Engineer: The surface this nanobody covers spans two helices, a strand and nearby loops of BOLA2, a protein from flowering plants.

The target sequence is: MGVTKEQVESSLTSKLKPSHLEVTDTSGGCGASFVVEIVSEQFEGKRLLERHRLVNAALEEEMKEIHALSIKKAITPEQWKQQQESVEPKSEA

The starting binder is: QVQLVESGGGSVQAGGSLRLSCAASGNTDGFATRGWFRQAPGKEREGVAALNELDGKTYYADSVKGRFTVSLDNAKNTVYLQMNSLKPEDTALYYCAADYDNDLELFLSQRGYLYWGQGTQVTVSA

Computed backbone of the complex, before any changes:
């Protein structure tokens, strides 16, 4: 019916070469809405809006049919590593 | 390494104003959210105000809406909390927080934030 999760994954992998990628269809499998978490070295030195532009550019063809795309996470491998090391922040007194 | 440093706390009489600052440094490219939280003695830490860096929208707890304003200075990488019409019940240790995740349901929830400052004390006397 709409764009598949696998199509989104393939385009992001090809264009952005992520070290971690999670794509979720939030439209109940209809391919109309997706949430993306992506870790890529290509985000290094780029602020939030430019990272979002890279993702949208990688999905240029898919965006013609997708109703909604939410980028939950767009970070570098170094930022990903820092998040893994900080998963349990210490309590404050 | 991410570092968040709050400043601007202090003592003020009820009805007064204070502006808190939170300077961010280190690996801050890609932050999607900034938030302010507070913890009064004997209470759990609660969300006060937040800002979505993607669209600039702001969010406030009902108890501070209309009195507090959050803003961001991108050039200084500093988020502010302007607190007007302060009340004794605003007395608390105030923390700034930030995160890379853009999760719209967690702006005022401490679960939405991985990076925290040490806090700055605000005391409002009657």
């Amino acid at each position: 019916m709409g764009v598949t999760k696998e199509q989104v994954e393939s385009s992001l992998t090809s264009k952005l070469k992520p070290s971690h990628l999670e794509v979720t269809d939030t439209s109940g499998g209809c391919g109309a809405s997706f949430v993306v978490e992506i870790v890529s070295e290509q985000f290094e030195g780029k602020r939030l809006l430019e990272r979002h532009r890279l993702v949208n550019a990688a999905l240029e063809e898919e965006m013609k049919e997708i109703h909604a795309l939410s980028i939950k996470k767009a970070i570098t491998p170094e930022q990903w590593k820092q998040q893994q090391e900080s998963v349990e922040p210490k309590s404050e007194a | 390494q991410v570092q968040l440093v709050e400043s601007g706390g202090g003592s003020v009489q009820a009805g007064g104003s204070l502006r808190l600052s939170c300077a961010a440094s280190g690996n801050t490219d890609g932050f999607a959210t900034r938030g302010w939280f507070r913890q009064a003695p004997g209470k759990e830490r609660e969300g006060v105000a937040a800002l979505n860096e993607l669209d600039g929208k702001t969010y406030y707890a009902d108890s501070v809406k209309g009195r507090f304003t959050v803003s961001l200075d991108n050039a200084k990488n500093t988020v502010y909390l302007q607190m007007n019409s302060l009340k004794p019940e605003d007395t608390a240790l105030y923390y700034c927080a930030a995160d890379y995740d853009n999760d719209l349901e967690l702006f005022l929830s401490q679960r939405g934030y991985l990076y925290w400052g040490q806090g700055t004390q605000v005391t409002v006397s009657a």

Analyst: Every structure and binding outcome here is computed, with no experiment behind it. Numbering runs sequentially along each chain, without an antibody scheme. Each design is made from, and compared with, the best so far, called the reference.

Engineer: Does Tyr100Ile + Asp101Trp + Asp103Glu + Leu114Ser, all in CDR3, tighten or loosen the modelled complex?

Analyst: Binder Tyr100 rests on target Ile75 and Gln79, Asp101 forms a salt bridge with target Lys73, Asp103 grazes target Lys72, and Leu114 lies against target Gln83, Ser86 and Pro89. The edits loosen the modelled complex greatly. No reliable pose emerges, perhaps because an aromatic contact and a charge pair go together.

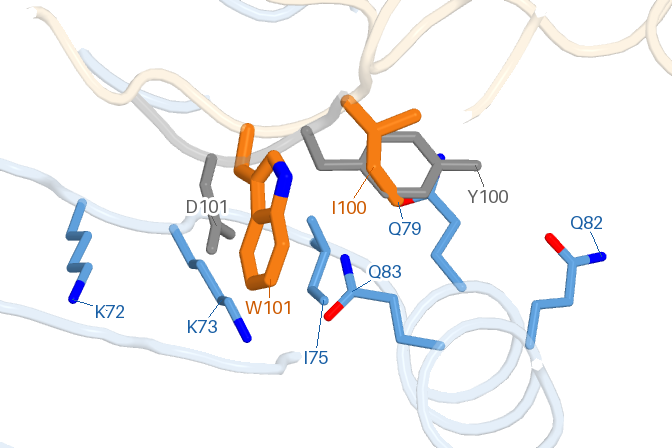
Asp101Trp and Tyr100Ile, with old side chains gray, new ones orange, and target residues including Lys73, Ile75 and Gln79 blue. Throughout, dashed lines are the polar contacts of just the one model drawn; the text follows the consensus of the predictions, so the two can differ.

Engineer: Would Glu53Ser + Tyr100Arg count as affinity-maturing?

Analyst: Binder Glu53, in CDR2, only brushes target Leu48, while Tyr100 covers target Ile75 and Gln79. No, predicted affinity erodes severely. The binder's placement is uncertain, but charged arginine may be a poor partner for that isoleucine.

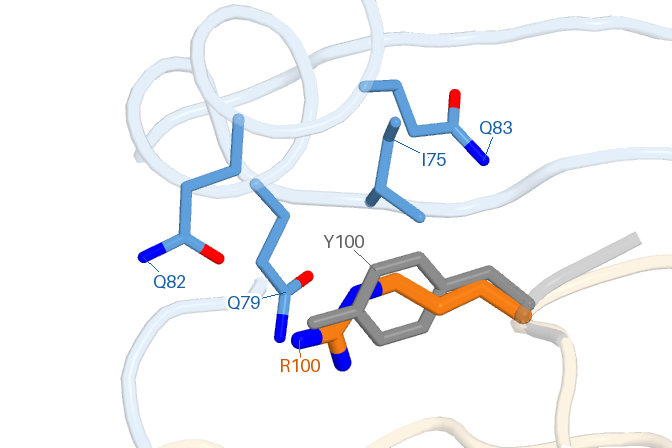
Tyr100Arg laid onto the reference pose, near target Ile75 and Gln79.

Engineer: What happens to affinity with Leu114Gly + Tyr115Gly?

Analyst: Binder Leu114 meets target Gln83, Ser86 and Pro89, and Tyr115 skims target Gln82 and Gln83. Predicted affinity holds about steady, so the reference stays. Neither glycine keeps a lasting contact, and the pose shifts. Binder Asp101 switches its salt bridge from target Lys73 to Lys72, Asn102 gains a hydrogen bond to the target Ile71 backbone, and Asn27 loses target Gln79. Gains and losses may cancel.

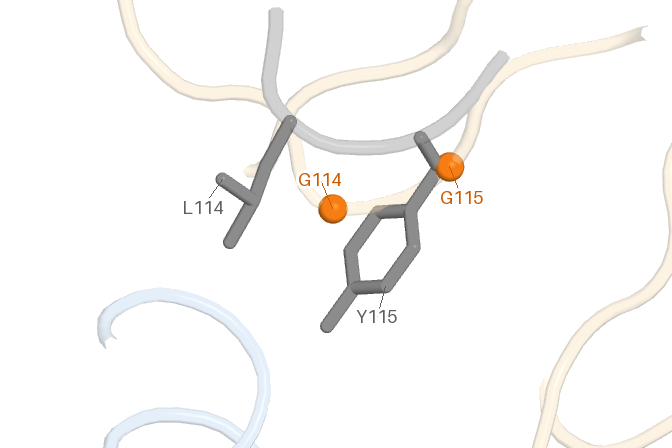
Leu114Gly and Tyr115Gly, with the old binder laid onto the new pose.

Engineer: Is the complex tighter or looser with Asp29Leu + Gly30Leu + Phe31Ile + Tyr100Gln?

Analyst: In CDR1, the Asp29 backbone hydrogen-bonds to target Arg51 and Gln79, while Gly30 and Phe31 graze the area around target Leu48. Binder Tyr100 sits on target Ile75 and Gln79. The modelled complex is far looser, with no dependable pose. Crowding in CDR1 or losing the ring could each be responsible.

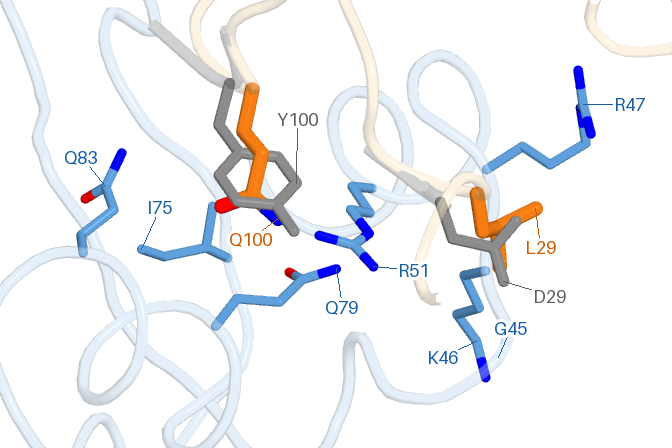
Tyr100Gln and Asp29Leu laid onto the reference pose, near target Arg51, Ile75 and Gln79.

Engineer: Does Gly30Met + Glu53Leu mature affinity?

Analyst: Binder Gly30 lightly touches target Lys46, Leu48 and Arg51, and Glu53 brushes the same leucine. No, predicted affinity erodes sharply, and the pose is unresolved. Such faint contacts don't explain it, though glycine may allow a close approach or a particular loop shape.

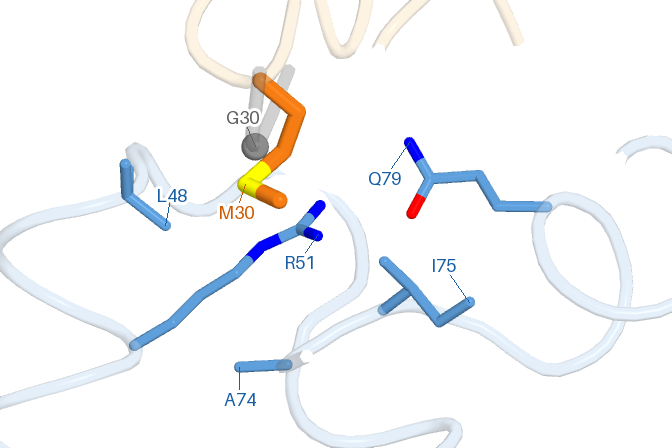
Gly30Met beside target Leu48, Arg51 and Ala74.

Engineer: How does affinity respond to Asp29Asn + Phe31Ala + Asp101Asn + Asn102Asp?

Analyst: Binder Asp29 bonds to target Arg51 and Gln79, Phe31 grazes target Leu48, Asp101 pairs with target Lys73, and Asn102 shares a backbone hydrogen bond with target Lys72. Predicted affinity falls steeply, leaving no trustworthy pose. Neutralizing the salt bridge may contribute, as may removing a ring that could support CDR1.

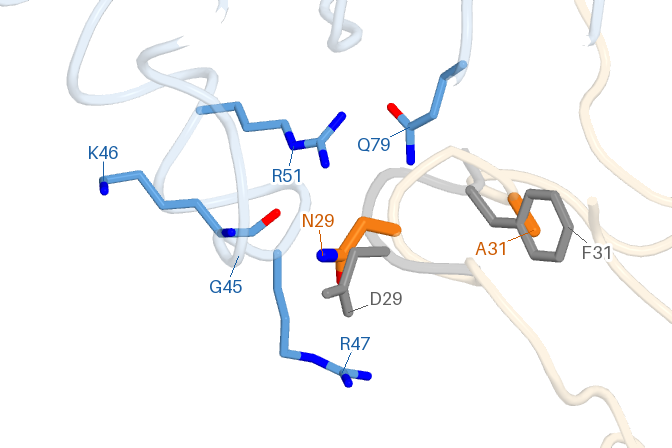
Asp29Asn and Phe31Ala laid onto the reference pose, near target Arg47, Arg51 and Gln79.

Engineer: Does Ala32Tyr + Tyr100Asp + Gln110Gly + Leu114Ile tighten or loosen the complex?

Analyst: Binder Ala32 just reaches target Leu48, and Gln110 has no stable contact. Binder Tyr100 covers target Ile75 and Gln79, and Leu114 meets target Gln83, Ser86 and Pro89. The modelled complex loosens, and its geometry is uncertain. A carboxylate beside the nonpolar isoleucine is a plausible cost, but no edit is isolated.

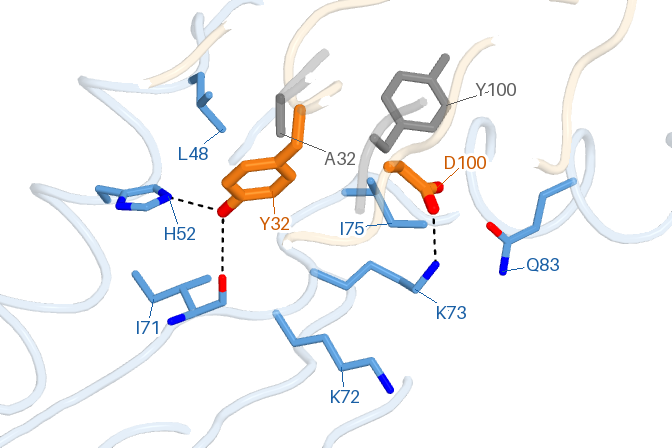
Tyr100Asp and Ala32Tyr with target Leu48, His52 and Ile75.

Engineer: Would Tyr100Trp + Asp101Tyr + Gln110Gly + Tyr113Thr be affinity-maturing?

Analyst: Binder Tyr100 and Asp101 engage target Ile75, Gln79 and Lys73, whereas Gln110 and Tyr113 hold nothing consistently. Yes, predicted affinity matures, and this design becomes the reference.

In a shifted pose, binder Trp100 spans target Ile75, Gln79 and Gln83, Tyr101 lies against target Glu37, Lys72 and Lys73, and Thr113 meets target Gln83. Binder Asn102 adds hydrogen bonds to target Ile71 and Lys72, while Leu114 leaves target Gln83 and Ser86. Broader aromatic packing and the added bonds may outweigh the lost salt bridge.

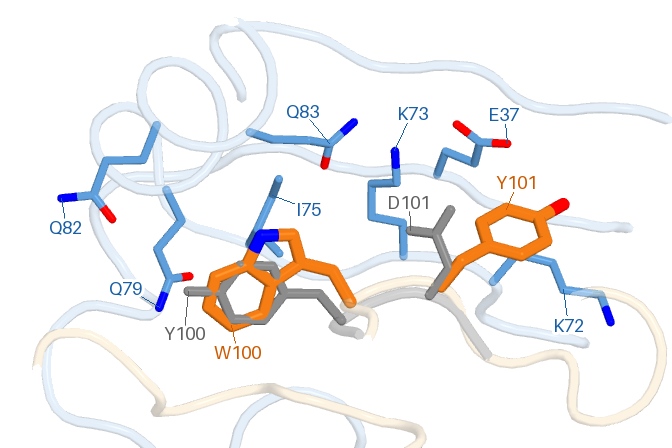
Tyr100Trp and Asp101Tyr among target Glu37, Lys73, Ile75 and Gln83.

Engineer: What does Glu53Asp + Tyr101Lys do to affinity?

Analyst: Binder Glu53 skims target Leu48, and Tyr101 contacts target Glu37, Lys72 and Lys73. Predicted affinity falls. Binder Asp53 stays marginal, Lys101 touches both target lysines but not Glu37, and Asn102 loses a hydrogen bond to target Lys72. Repulsion between positive charges is a likely reason.

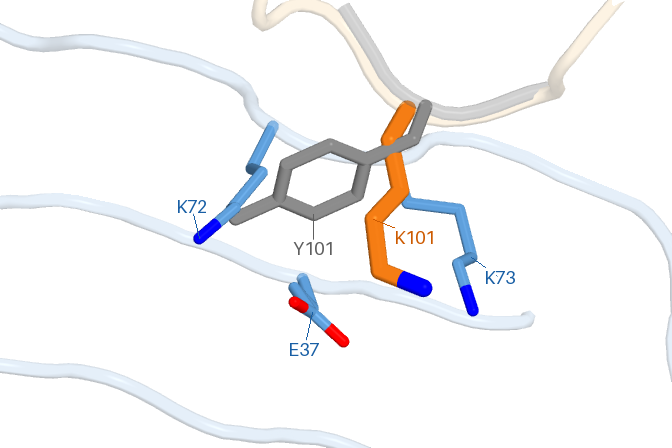
Tyr101Lys beside target Glu37, Lys72 and Lys73.

Engineer: Does the complex tighten or loosen with Ala32Tyr + Tyr115Thr?

Analyst: Binder Ala32 grazes target Leu48, while Tyr115 now bonds to the target Gln83 backbone and leans on target Ser86. The modelled complex tightens greatly, and both edits enter the reference.

Binder Tyr32 nestles against target Leu48 and His52, hydrogen-bonding to that histidine and the target Ile71 backbone. Binder Thr115 only brushes target Ser86, and Val2 gains target Gln82, although Asn27 and Asp29 lose some contacts. The tyrosine probably helps by filling space and anchoring its hydroxyl. That suggests its companions or the different background masked a benefit when it appeared earlier.

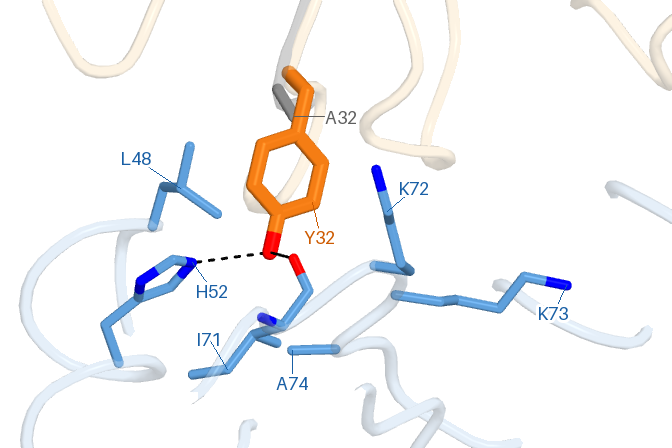
Ala32Tyr with target Leu48, His52 and Ile71.

Engineer: Is Gly30Leu + Tyr101Phe + Gly110Pro + Thr113Leu an affinity-maturing change?

Analyst: Binder Gly30 skims target Leu48, Arg51 and Ala74, and Tyr101 hydrogen-bonds to target Glu37 while lying against the lysines. Binder Gly110 grazes target Glu88, and Thr113 meets target Gln83. No, predicted affinity erodes heavily. With no credible pose, the lost hydroxyl and the replacement of flexible glycines are only possible causes.

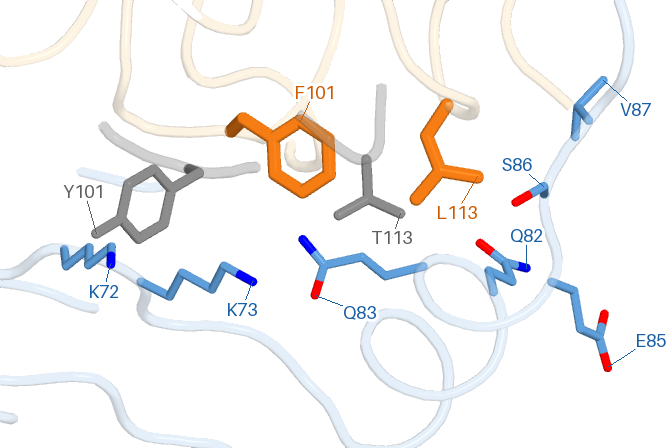
Tyr101Phe and Thr113Leu near target Lys72, Lys73 and Gln83.

Engineer: Where does affinity go with Tyr101Asp + Thr113Ser?

Analyst: Binder Tyr101 engages target Glu37, Lys72 and Lys73, and Thr113 rests on target Gln83. Predicted affinity rises, making this the reference. The restored Asp101 forms a salt bridge with target Lys73 and a hydrogen bond with target Gln83, which binder Ser113 still touches. Charge pairing seems to suit this site, even though binder Val2 loses some packing and Asn102 a hydrogen bond.

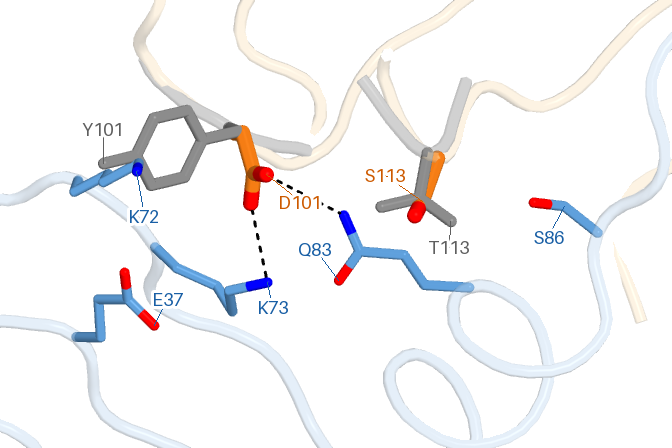
Tyr101Asp and Thr113Ser with target Glu37, Lys73 and Gln83.

Engineer: Does Tyr32Trp + Leu54Phe + Trp100Ser + Ser113Gln tighten or loosen the complex?

Analyst: Binder Tyr32 links target Leu48, His52 and Ile71, and Leu54 shares that leucine. Binder Trp100 covers target Ile75, Gln79, Gln82 and Gln83, the last also touched by Ser113. The modelled complex loosens drastically and has no clear pose. Serine probably cannot replace the broad ring, and tryptophan may not fit the tyrosine's site.

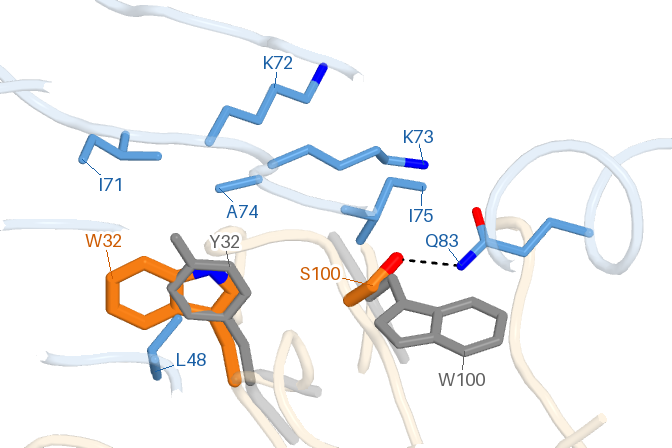
Trp100Ser and Tyr32Trp near target Leu48, Ile71 and Ile75.

Engineer: Would Asp29Ser + Gly30Tyr + Tyr32Met + Ser113Asp mature affinity?

Analyst: Binder Asp29 contacts target Lys46, Arg47 and Gln79, and Gly30 sits near target Arg51. Binder Tyr32 bonds to target His52 and Ile71, and Ser113 meets target Gln83. No, predicted affinity erodes greatly. The placement is unreliable, but methionine lacks the bonding hydroxyl, and a ring at position 30 may crowd the loop.

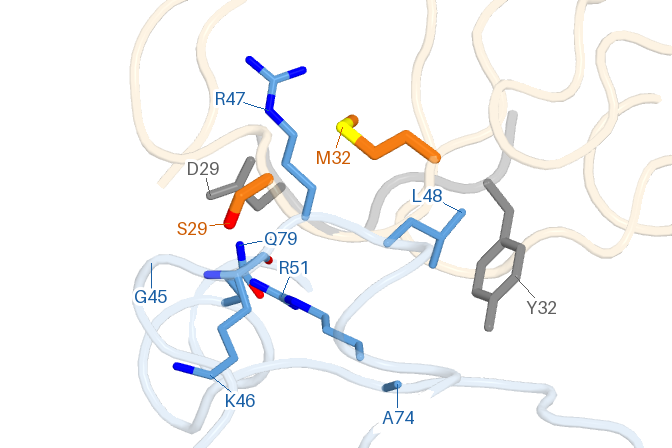
Tyr32Met and Asp29Ser laid onto the reference pose, near target Lys46, Arg47 and Leu48.

Engineer: What happens to affinity with Gly30Asp + Tyr32Phe + Asp99Thr + Ser113Arg?

Analyst: Binder Gly30 brushes target Leu48, Arg51 and Ala74, and Tyr32 holds target Leu48, His52 and Ile71. Binder Ser113 and, faintly, Asp99 touch target Gln83. Predicted affinity falls sharply.

Binder Asp30 gains a salt bridge with target Arg51, Arg113 bonds to the target Gln84 backbone, and Thr99 stays peripheral. However, Phe32 keeps the packing without the hydrogen bonds, and binder Asn27 and Asp29 lose their backbone bonds to target Gln79. The new contacts apparently cannot repay the weaker anchoring of CDR1.

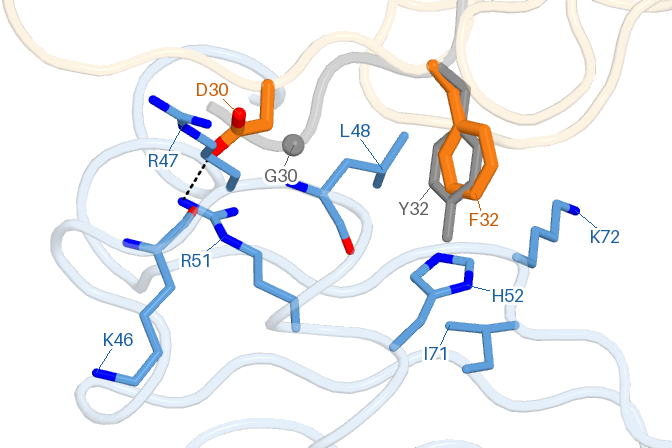
Tyr32Phe and Gly30Asp with target Leu48, Arg51, His52 and Ile71.

Engineer: Is the complex tighter or looser with Asp101Glu + Ser113Tyr?

Analyst: Binder Asp101 pairs with target Lys73, and both edited residues contact target Gln83. The modelled complex loosens. Binder Glu101 and Tyr113 keep those partners, but Trp100 loses target Gln82. The larger side chains may nudge CDR3, though the contacts explain little.

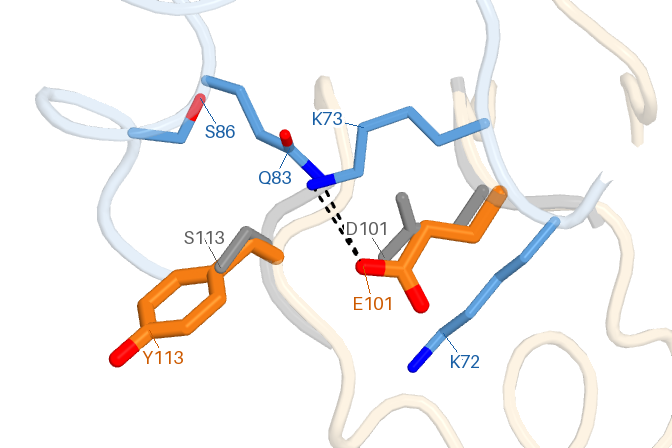
Asp101Glu and Ser113Tyr beside target Lys73 and Gln83.

Engineer: Which design is best overall?

Analyst: The reference reached through Tyr101Asp + Thr113Ser is predicted to bind far better than the start, with a confidently modelled interface. Its net edits are Ala32Tyr + Tyr100Trp + Gln110Gly + Tyr113Ser + Tyr115Thr.

Its sequence is: QVQLVESGGGSVQAGGSLRLSCAASGNTDGFYTRGWFRQAPGKEREGVAALNELDGKTYYADSVKGRFTVSLDNAKNTVYLQMNSLKPEDTALYYCAADWDNDLELFLSGRGSLTWGQGTQVTVSA

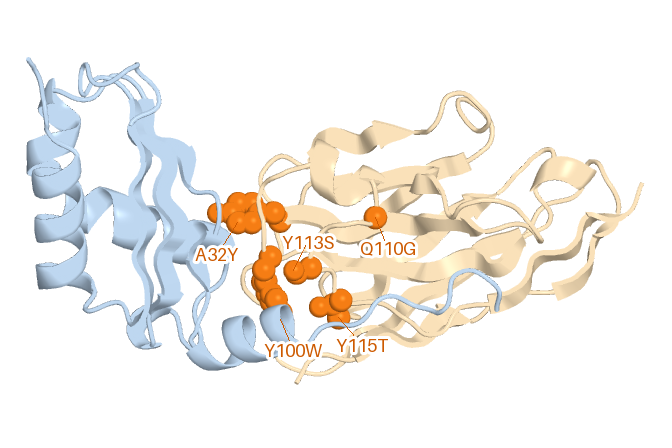
The whole final complex, with the target pale blue, the binder pale orange, and side chains that differ from the start as orange spheres.

Engineer: What does this target want from a binder?

Analyst: The predictions favor two aromatic anchors: tyrosine at binder position 32, with its ring on target Leu48 and His52 and its hydroxyl available for bonding, and tryptophan at 100, across target Ile75 and the nearby glutamines. They also favor a short acid at 101 facing target Lys73, and a small polar residue at 113 beside target Gln83. Binder Asn27 and Asp29 hold target Gln79 through their backbones, and Asn102 bonds to target Ile71 and Lys72. In the framework, Arg45 pairs with target Glu88 and joins Tyr95 and Trp116 around target Pro89.

The predictions disfavor designs that replace binder Gly30 or Tyr32, remove the ring at 100, or put lysine at 101. Because edits always come in groups, each single-position preference remains an inference.